The target was a CUB domain-containing protein from Ixodidae (hard ticks), possibly represented here by a single domain.

Target sequence (residues cited without a prefix): MEFITTPRFPDDYPPNTDCVWIIEPDVWGTQVKLNFSSFSLEDNCSVDWLDVKSGSNGLAPSVNHYCGQRNPSTLIGTAFMLIFHSDSVGSAKGFNISISAVGLGE

Starting antibody Fv (heavy chain H: and light chain L:, each numbered sequentially): VH: QVQLQQSAAELARPGASVKMSCKASGYTFTDYFMHWIKQRPGQGLEWIGYIDTDNGNTEYNQKFRDKTTLTADKSSSTAYMQLSSLTSEDSAVYYCARTSSIFVSLDYWGQGTLVTVSA VL: QAVVTQESALTTSPGETVTLTCRSSTGAVTTGHDVNWVQEKPDHLFTGLIGGTSRRIPGVPARFSGSLIGDKAALTITGAQTEDEAIYFCALWHNGQFVFGGGTKLTVL

Computed backbone of the complex, before any changes:
């Protein structure tokens, strides 16, 4: 069981921060599941956001763009790239995402 | 210093093919995707496609799929674009430009290759 | 097909703040469109300024910033300089391809 959080979570995330995570299963033929156990970003979506792409590189299709206080739905896929951005203004608690494998051997 | 050096201008006849090059230097070639963009004189920009320089996979704008072939040679850090069955509509300046494998940023561009198609 | 629309021309003066906008025919521009801003100077000198909506490319002057304003992407030049006279293109990464706007000719008098 792995987790991804904003820096300082559960304290407010720092300003002017960019984070990138690439999430791939260790075993070929399995999928990964992202569960958003906590999600709170600044309400202005143009300044603080989390983008999720379905794939392992920047040209992968964007699944969704998240901001504000509404928890995202659980995501399942073969790979994800997550990109978090914060500007110099505003902050919030950030997010905690649990990562688990979902595969045919289960 | 990052540099994308493109091959010299081409003068071609209708029905011919041309192959132009984009030689990269100053960075790790296989860490970046290479994009190709068309500009007709005095006009805007039209995206042609890209190649993943590490594995050779390509994606094309549907409009150019039957016109264009993108390739790359890791050993020379060079990307290539071939245009086939040339018409006057293909007369343009063609640019290569890169994006990293993480961020979608067209940060460095080549100087352009002018293609002129005339009878 | 998406059509990306920019102002055809804007005029500003040295020291002024100017904002260029970029709109999509398919709806609101979001951070998922990975908006790029690119500068064209004579002769065919293209330089990337902004990628990923707001990420300034290294080496680009701090007076250039990218953002979303309402449903549009925006490039703001804070304290324009005469050397900023150029054509500015936005590009959206949309449905597996870049779609370029028509470009904005910025004049700095």
């Amino acid at each position: 069981m792995e987790f991804i959080t904003t820096p300082r979570f559960p304290d407010d995330y720092p300003p002017n921060t960019d984070c990138v995570w690439i999430i791939e299963p260790d075993v070929w033929g399995t999928q990964v599941k992202l569960n958003f156990s906590s999600f709170s970003l600044e309400d202005n979506c143009s300044v603080d956001w989390l983008d999720v792409k379905s794939g392992s590189n920047g040209l992968a299709p964007s699944v969704n763009h998240y901001c504000g206080q509404r928890n995202p739905s659980t995501l399942i896929g073969t790979a994800f790239m997550l990109i978090f951005h914060s500007d110099s203004v505003g902050s919030a608690k950030g997010f905690n995402i649990s990562i688990s494998a979902v595969g045919l051997g289960e | 210093q990052v540099q994308l050096q493109q091959s010299a201008a081409e003068l071609a006849r209708p029905g011919a093919s041309v192959k132009m090059s984009c030689k990269a230097s100053g960075y790790t070639f296989t860490d970046y995707f290479m994009h190709w963009i068309k500009q007709r004189p005095g006009q805007g920009l039209e995206w042609i496609g890209y190649i993943d320089t590490d594995n050779g996979n390509t994606e094309y704008n549907q409009k150019f799929r039957d016109k264009t072939t993108l390739t790359a040679d890791k050993s020379s850090s060079t990307a290539y674009m071939q245009l086939s069955s040339l018409t006057s509509e293909d007369s343009a300046v063609y640019y290569c430009a890169r994006t990293s494998s993480i961020f979608v940023s067209l940060d460095y561009w080549g100087q352009g290759t002018l293609v002129t198609v005339s009878a | 097909q998406a059509v990306v629309t920019q102002e055809s021309a804007l005029t500003t003066s040295p020291g002024e703040t100017v904002t260029l906008t970029c709109r999509s025919s398919t709806g609101a521009v979001t951070t998922g469109h990975d908006v790029n801003w690119v500068q064209e100077k004579p002769d065919h000198l293209f330089t990337g300024l902004i990628g990923g909506t707001s990420r300034r490319i290294p080496g680009v002057p701090a007076r250039f910033s990218g953002s979303l304003i309402g449903d549009k992407a925006a490039l703001t030049i804070t304290g324009a300089q005469t050397e900023d006279e150029a054509i500015y293109f936005c590009a959206l990464w949309h449905n597996g391809q870049f779609v370029f706007g028509g470009g904005t000719k910025l004049t700095v008098l």

All structures and effects on binding described here were computed, and none has been tested by experiment.

## Mutant 1: CDR-L1 and CDR-L2

On first assessment, L:Thr31→Phe + L:Ser54→Thr seemed to help predicted binding relative to the starting design. L:Thr31 had rested against Trp49, whereas the phenylalanine lay against Cys45 and His65, which can offer a ring broad van der Waals contact. L:Thr54 grazed Ser46 in place of Trp49 and His85. Elsewhere, H:Ile102 gained Ile83, while H:Phe103 lost Val20 and L:Leu68 lost Ser46. The new aromatic packing was a plausible source of the gain, although neither change was tested alone. Both were carried forward.

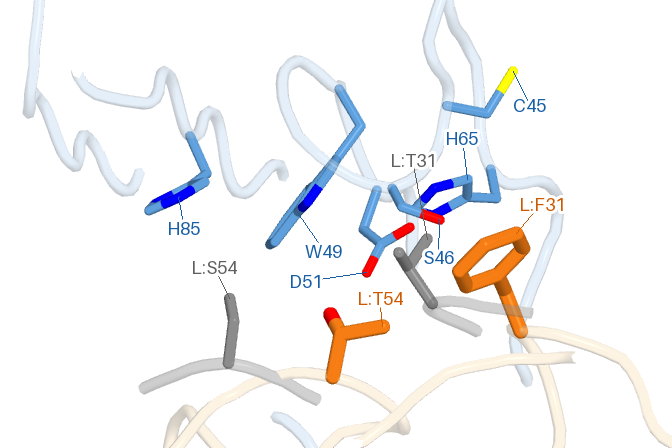
L:Thr31→Phe + L:Ser54→Thr near Cys45, Ser46, Trp49 and His65, with old side chains in gray, new ones in orange and target residues in blue. These views use one predicted model apiece and draw its polar contacts as dashes; a bond that most other predictions lack is treated as absent in the text.

## Mutant 2: CDR-H1

The model suggested that H:Phe33→Gln severely hindered recognition compared with the best design so far. The phenylalanine had packed against Asn57 and Leu59 in a target loop. The mutant could not be placed reliably on the target, but a flexible, polar amide would presumably cover the leucine less well than a flat, nonpolar ring. H:Phe33 was retained.

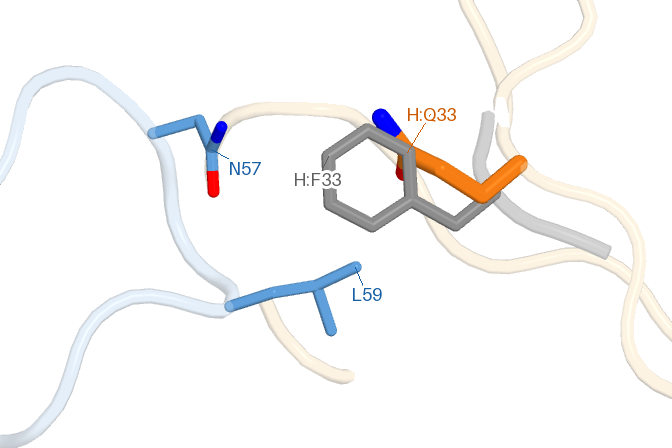
H:Phe33→Gln beside Asn57 and Leu59.

## Mutant 3: CDR-L1

The predicted affinity of the L:Gly32→Met mutant was higher than that of the best design so far. Glycine, having no side chain, had only brushed Ser62. Methionine packed against both Ser62 and Asn64, suggesting that its long, pliable side chain filled unused space where a target loop meets a strand. The change was kept.

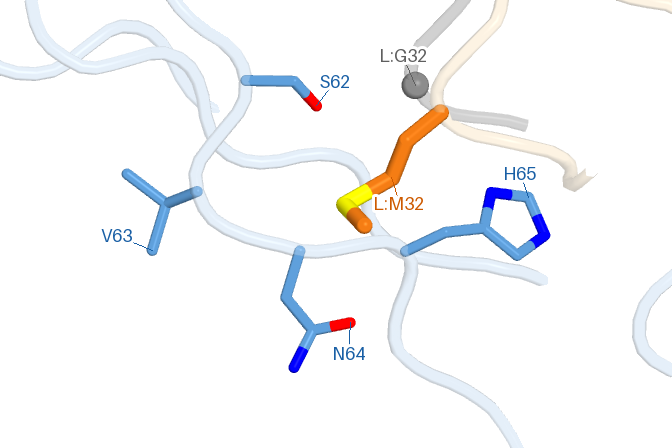
L:Gly32→Met alongside the target segment from Ser62 to His65.

## Mutant 4: CDR-H3, CDR-L1 and CDR-L3

For H:Thr99→Ser + L:Phe31→Leu + L:Trp93→Glu, modelled binding deteriorated sharply. Previously, L:Trp93 had packed on Leu59, H:Thr99 had lightly touched the same residue, and L:Phe31 had covered Cys45, Ser46 and His65. No dependable complex emerged for the mutant. Replacing an indole with a carboxylate beside a leucine was likely to be costly, but the other changes also removed nonpolar surface and their effects could not be separated. None was adopted.

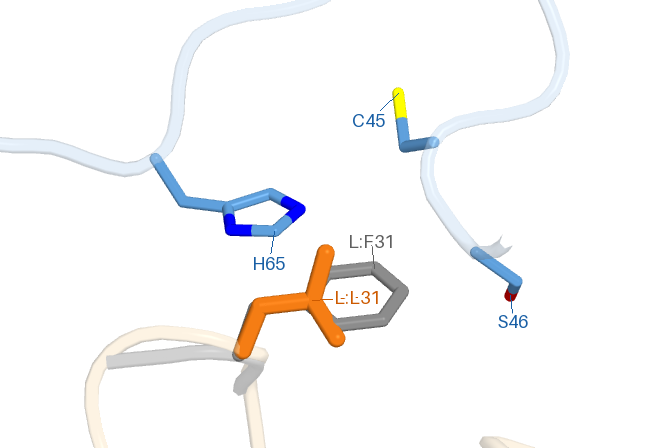
L:Phe31→Leu near Cys45, Ser46 and His65, with the mutant superposed on the pose of the earlier design.

## Mutant 5: CDR-L3

An initial evaluation of L:Gly96→Leu pointed to stronger predicted binding. The glycine had made no persistent contact, whereas leucine reached Pro61, whose ring is a suitable partner for an aliphatic side chain. H:His35 also packed against Leu59 in this model. As at L:32, the gain appeared to come from adding a nonpolar side chain where there had been none, and this mutant became the best design so far.

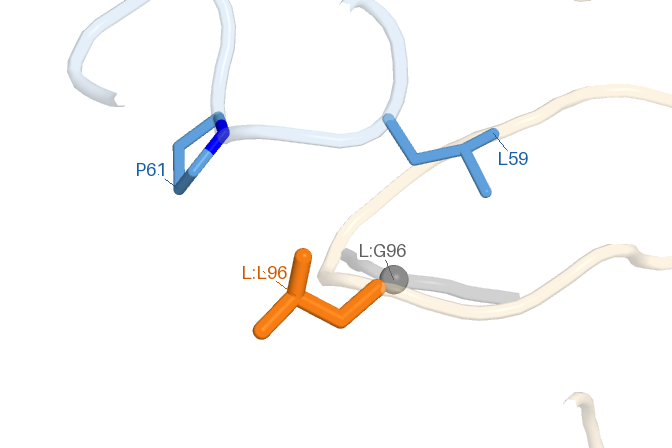
L:Gly96→Leu near Leu59 and Pro61.

## Mutant 6: The heavy-chain CDRs

According to the model, H:His35→Trp + H:Tyr50→Phe + H:Phe103→Ser greatly impaired recognition. The residues at H:35 and H:50 packed on Leu59 both before and after. H:Ser103 skimmed Gly58 and Leu59 where the phenylalanine had skimmed Ile83, H:Ile102 lost Met81, and L:Arg55 met Trp49. These shifts did not clearly account for so large a loss. Crowding by the tryptophan was one possibility, as was the removal of the tyrosine hydroxyl or the H:103 ring. The combination was discarded.

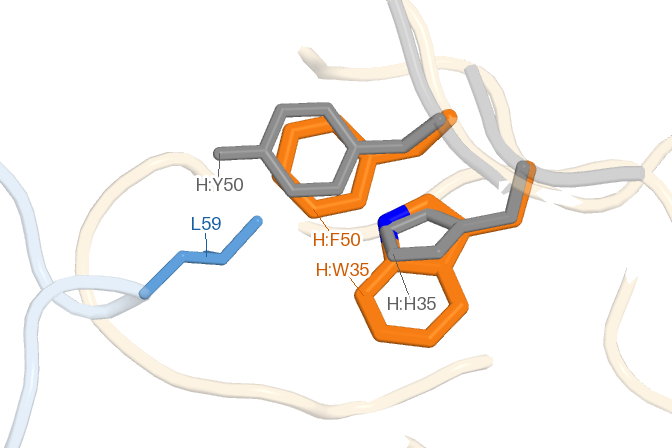
H:His35→Trp and H:Tyr50→Phe around Leu59.

## Mutant 7: CDR-H3

Relative to the best design so far, H:Ser101→Pro + H:Phe103→Tyr + H:Ser105→Glu had a higher computed affinity. Proline preserved the main-chain hydrogen bond between H:101 and Gly58. The tyrosine kept a glancing contact with Ile83 and also approached Asp18, a reasonable neighbour for a hydroxyl group. Neither residue at H:105 engaged the target consistently, and H:Ile102 lost its packing on Met81. The contacts thus explained little, and an effect on loop conformation remained conjectural. All three changes were carried forward.

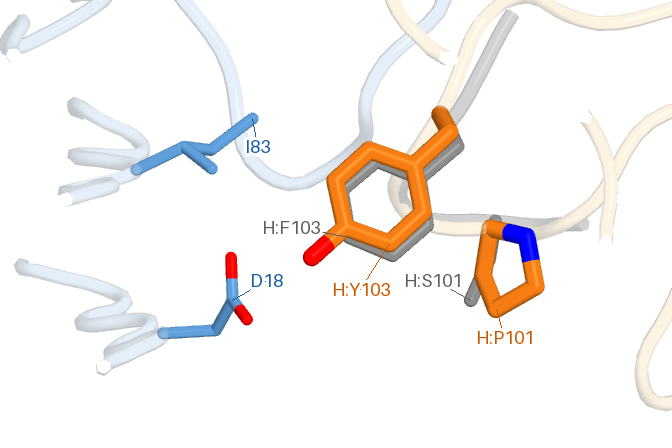
H:Ser101→Pro and H:Phe103→Tyr, shown with Asp18 and Ile83.

## Mutant 8: CDR-H1

With H:His35→Tyr, binding was predicted to weaken. The histidine had by now only a marginal contact with Leu59. Tyrosine packed against that leucine, as did H:Thr99, and H:Tyr103 settled onto Ile83, so the loss occurred despite additional contact. Together with the tryptophan of mutant 6, this suggested that a larger ring might strain the binder's arrangement around Leu59. H:His35 stayed.

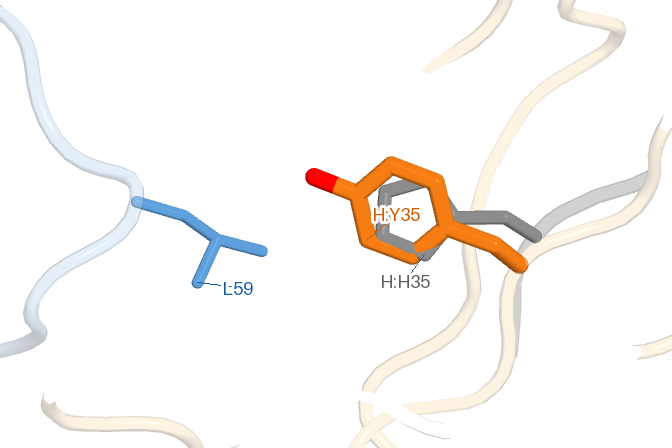
H:His35→Tyr next to Leu59.

## Mutant 9: CDR-H2

At first inspection, H:Tyr50→Arg appeared to harm modelled binding severely. The tyrosine had formed part of the aromatic surround of Leu59, and with arginine the position of the antibody on the target became uncertain. A leucine cannot compensate a charged group for the water it sheds on binding, which may explain the result. The change was rejected.

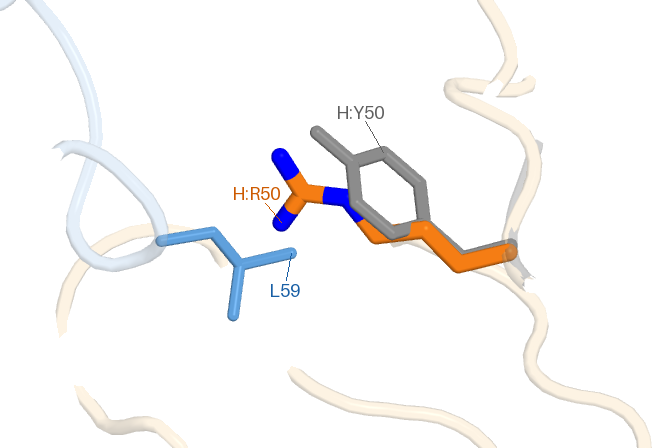
H:Tyr50→Arg near Leu59, with the mutant superposed on the pose of the earlier design.

## Mutant 10: CDR-H2

The model indicated that H:Tyr50→Lys strongly hindered recognition. Lysine still packed on Leu59, as the tyrosine had, but evidently did not replace it. The two basic substitutions together implied that this site favoured a broad, uncharged ring over a flexible cation, and H:Tyr50 was retained.

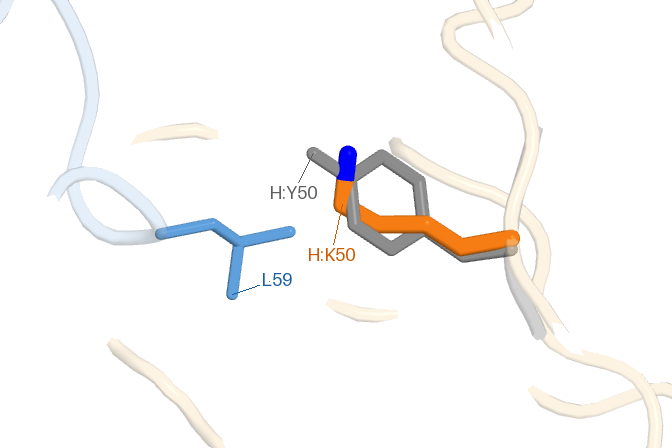
H:Tyr50→Lys beside Leu59.

## Mutant 11: CDR-L1 and CDR-L2

The expected affinity of L:Phe31→Leu + L:Thr54→Ser was far below that of the best design so far. Leucine held on to His65 but not to Cys45 or Ser46, and serine lost the light contacts that threonine had made with Ser46 and Trp49. Both changes therefore withdrew from the same target loop. Hydrophobicity alone seemed insufficient at L:31, although the serine may have shared responsibility. Neither change was kept.

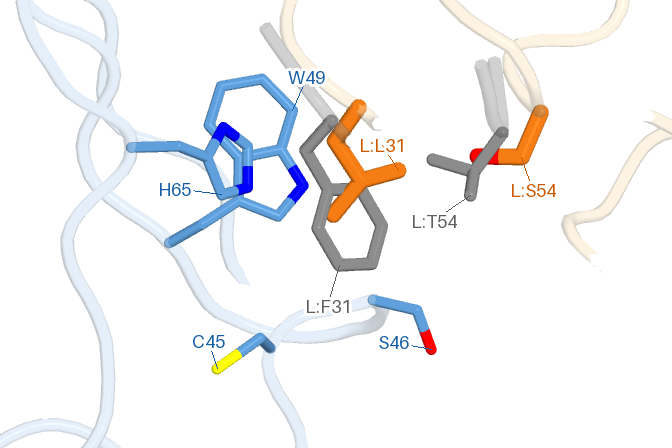
L:Phe31→Leu + L:Thr54→Ser near Cys45, Ser46, Trp49 and His65.

## Mutant 12: CDR-H3

For the H:Tyr103→Arg mutant, computed binding declined. Arginine formed a salt bridge with Asp18, replacing the tyrosine's slight contacts with Asp18 and Ile83. Ion pairs often yield little once desolvation is paid for, and this one apparently did not make up for the ring. The tyrosine remained.

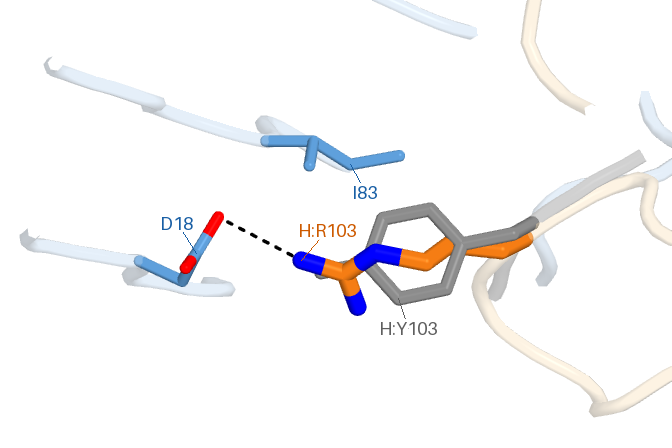
H:Tyr103→Arg near Asp18 and Ile83.

## Mutant 13: CDR-L1

A first look at L:Phe31→Thr + L:Asp34→Ala indicated a large loss in predicted binding. L:Asp34 had formed a salt bridge with Lys53, albeit close to the like-charged Asp51, and L:Phe31 had spanned Cys45, Ser46 and His65. The mutant gave no trustworthy binding geometry. Any relief of repulsion from Asp51 was presumably outweighed by removing the ion pair, the ring or both. The best design so far was unchanged.

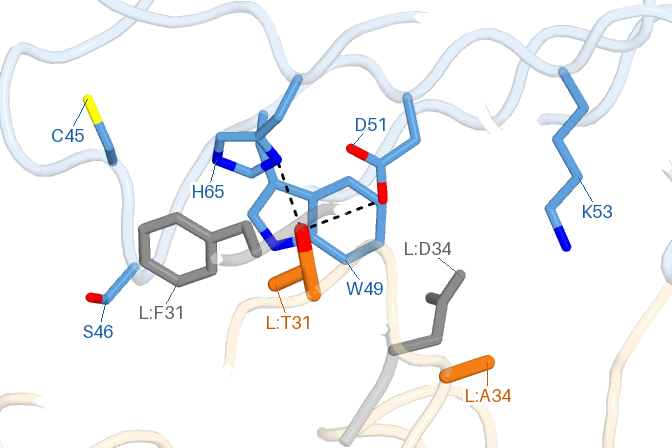
L:Phe31→Thr + L:Asp34→Ala, shown with Cys45, Ser46, Asp51, Lys53 and His65.

## Mutant 14: CDR-L1 and CDR-L2

In the model, L:Asp34→Gly + L:Thr54→Phe markedly reduced recognition. Glycine gave up the salt bridge to Lys53 and made no lasting contact of its own. The phenylalanine packed on Ser46, which threonine had only grazed along with Trp49, and L:Met32 gained Val63. As in mutant 13, a large loss accompanied removal of the aspartate, consistent with a useful ion pair, though the bulk at L:54 could also have been detrimental. Both changes were dropped.

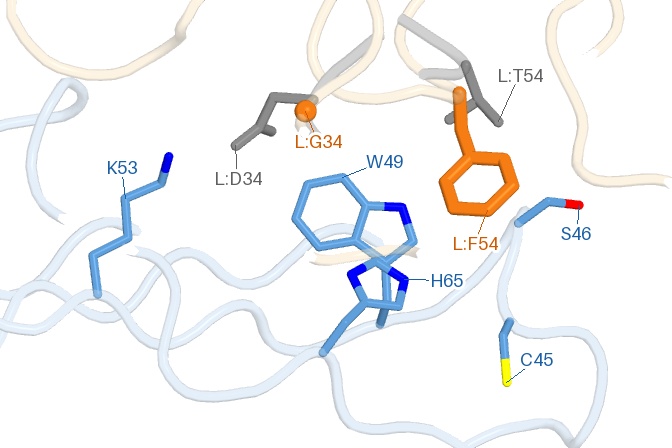
L:Asp34→Gly + L:Thr54→Phe near Ser46, Trp49 and Lys53.

## Mutant 15: CDR-H3 and CDR-L1

Predicted affinity was much lower for H:Pro101→Ser + H:Tyr103→Phe + L:Phe31→Thr than for the best design so far. These reversions left the main-chain bond to Gly58 intact, while H:Phe103 brushed Val20 instead of Asp18 and Ile83. L:Thr31 abandoned Cys45 and Ser46, packing on Trp49 and His65 and hydrogen bonding to Asp51 and His65. H:Ile102 lost Ile83, although H:Val104 gained Gly58, L:Met32 gained His65 and L:Asp34 no longer lay close to Asp51. The new polar bonds thus failed to rescue the mutant, perhaps because the lost packing mattered more. It was not pursued.

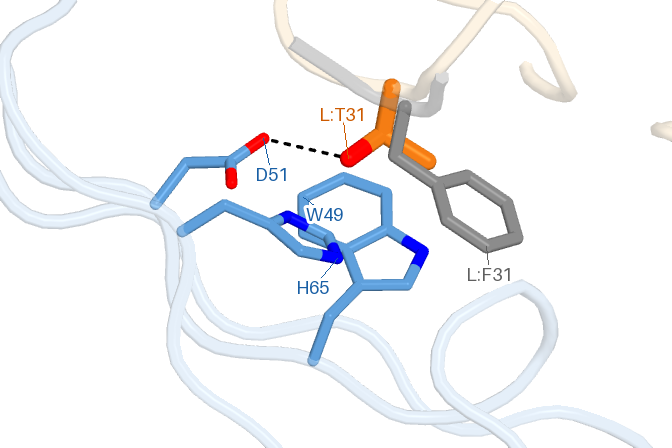
L:Phe31→Thr near Trp49, Asp51 and His65, with the earlier binder superposed on the new pose.

## Mutant 16: CDR-H3

With H:Pro101→Glu, binding was predicted to remain essentially unchanged. Glutamate made the same main-chain hydrogen bond to Gly58 as proline and serine had. The position therefore appeared to act through its backbone, and the rigidity of proline was probably not essential. With no clear gain, the proline was kept.

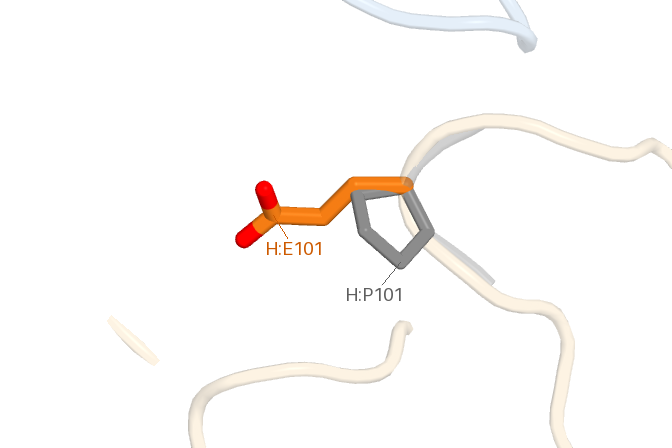
H:Pro101→Glu, with no target residue near enough to be drawn.

## The resulting design and the preferences of the target

The best design overall was mutant 7, which was predicted to bind far better than the starting antibody and had a confidently modelled interface. It carried H:Ser101→Pro + H:Phe103→Tyr + H:Ser105→Glu + L:Thr31→Phe + L:Gly32→Met + L:Ser54→Thr + L:Gly96→Leu.

Final sequence: VH: QVQLQQSAAELARPGASVKMSCKASGYTFTDYFMHWIKQRPGQGLEWIGYIDTDNGNTEYNQKFRDKTTLTADKSSSTAYMQLSSLTSEDSAVYYCARTSPIYVELDYWGQGTLVTVSA VL: QAVVTQESALTTSPGETVTLTCRSSTGAVTFMHDVNWVQEKPDHLFTGLIGGTTRRIPGVPARFSGSLIGDKAALTITGAQTEDEAIYFCALWHNLQFVFGGGTKLTVL

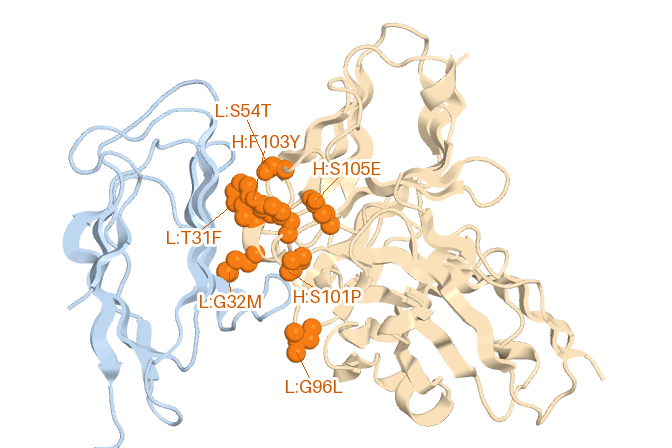
The final complex, with the target in pale blue, the binder in pale orange and side chains that differ from the start as orange spheres.

The predictions favoured an interface centred on Leu59, enclosed by the rings of H:Phe33, H:Tyr50 and L:Trp93 and by H:Val104. Main-chain atoms of the same target loop were hydrogen bonded, at Leu59 by L:Trp93 and at Gly58 by the backbone of H:101, which tolerated either proline or glutamate. Around this centre, the models preferred nonpolar side chains to glycine, with methionine at L:32 against Ser62 and Asn64 and leucine at L:96 against Pro61, while H:Ile102 covered Val20 and Ile83. An aromatic ring at L:31 spanning Cys45, Ser46 and His65 and an acid at L:34 facing Lys53 also appeared desirable, although both were varied only in combination with other changes.

The predictions argued against exchanging the rings around Leu59 for polar or charged side chains, enlarging H:His35, and trading H:Tyr103 for an arginine paired with Asp18. On this surface, they generally favoured well-fitted nonpolar packing over new polar bonds gained at its expense.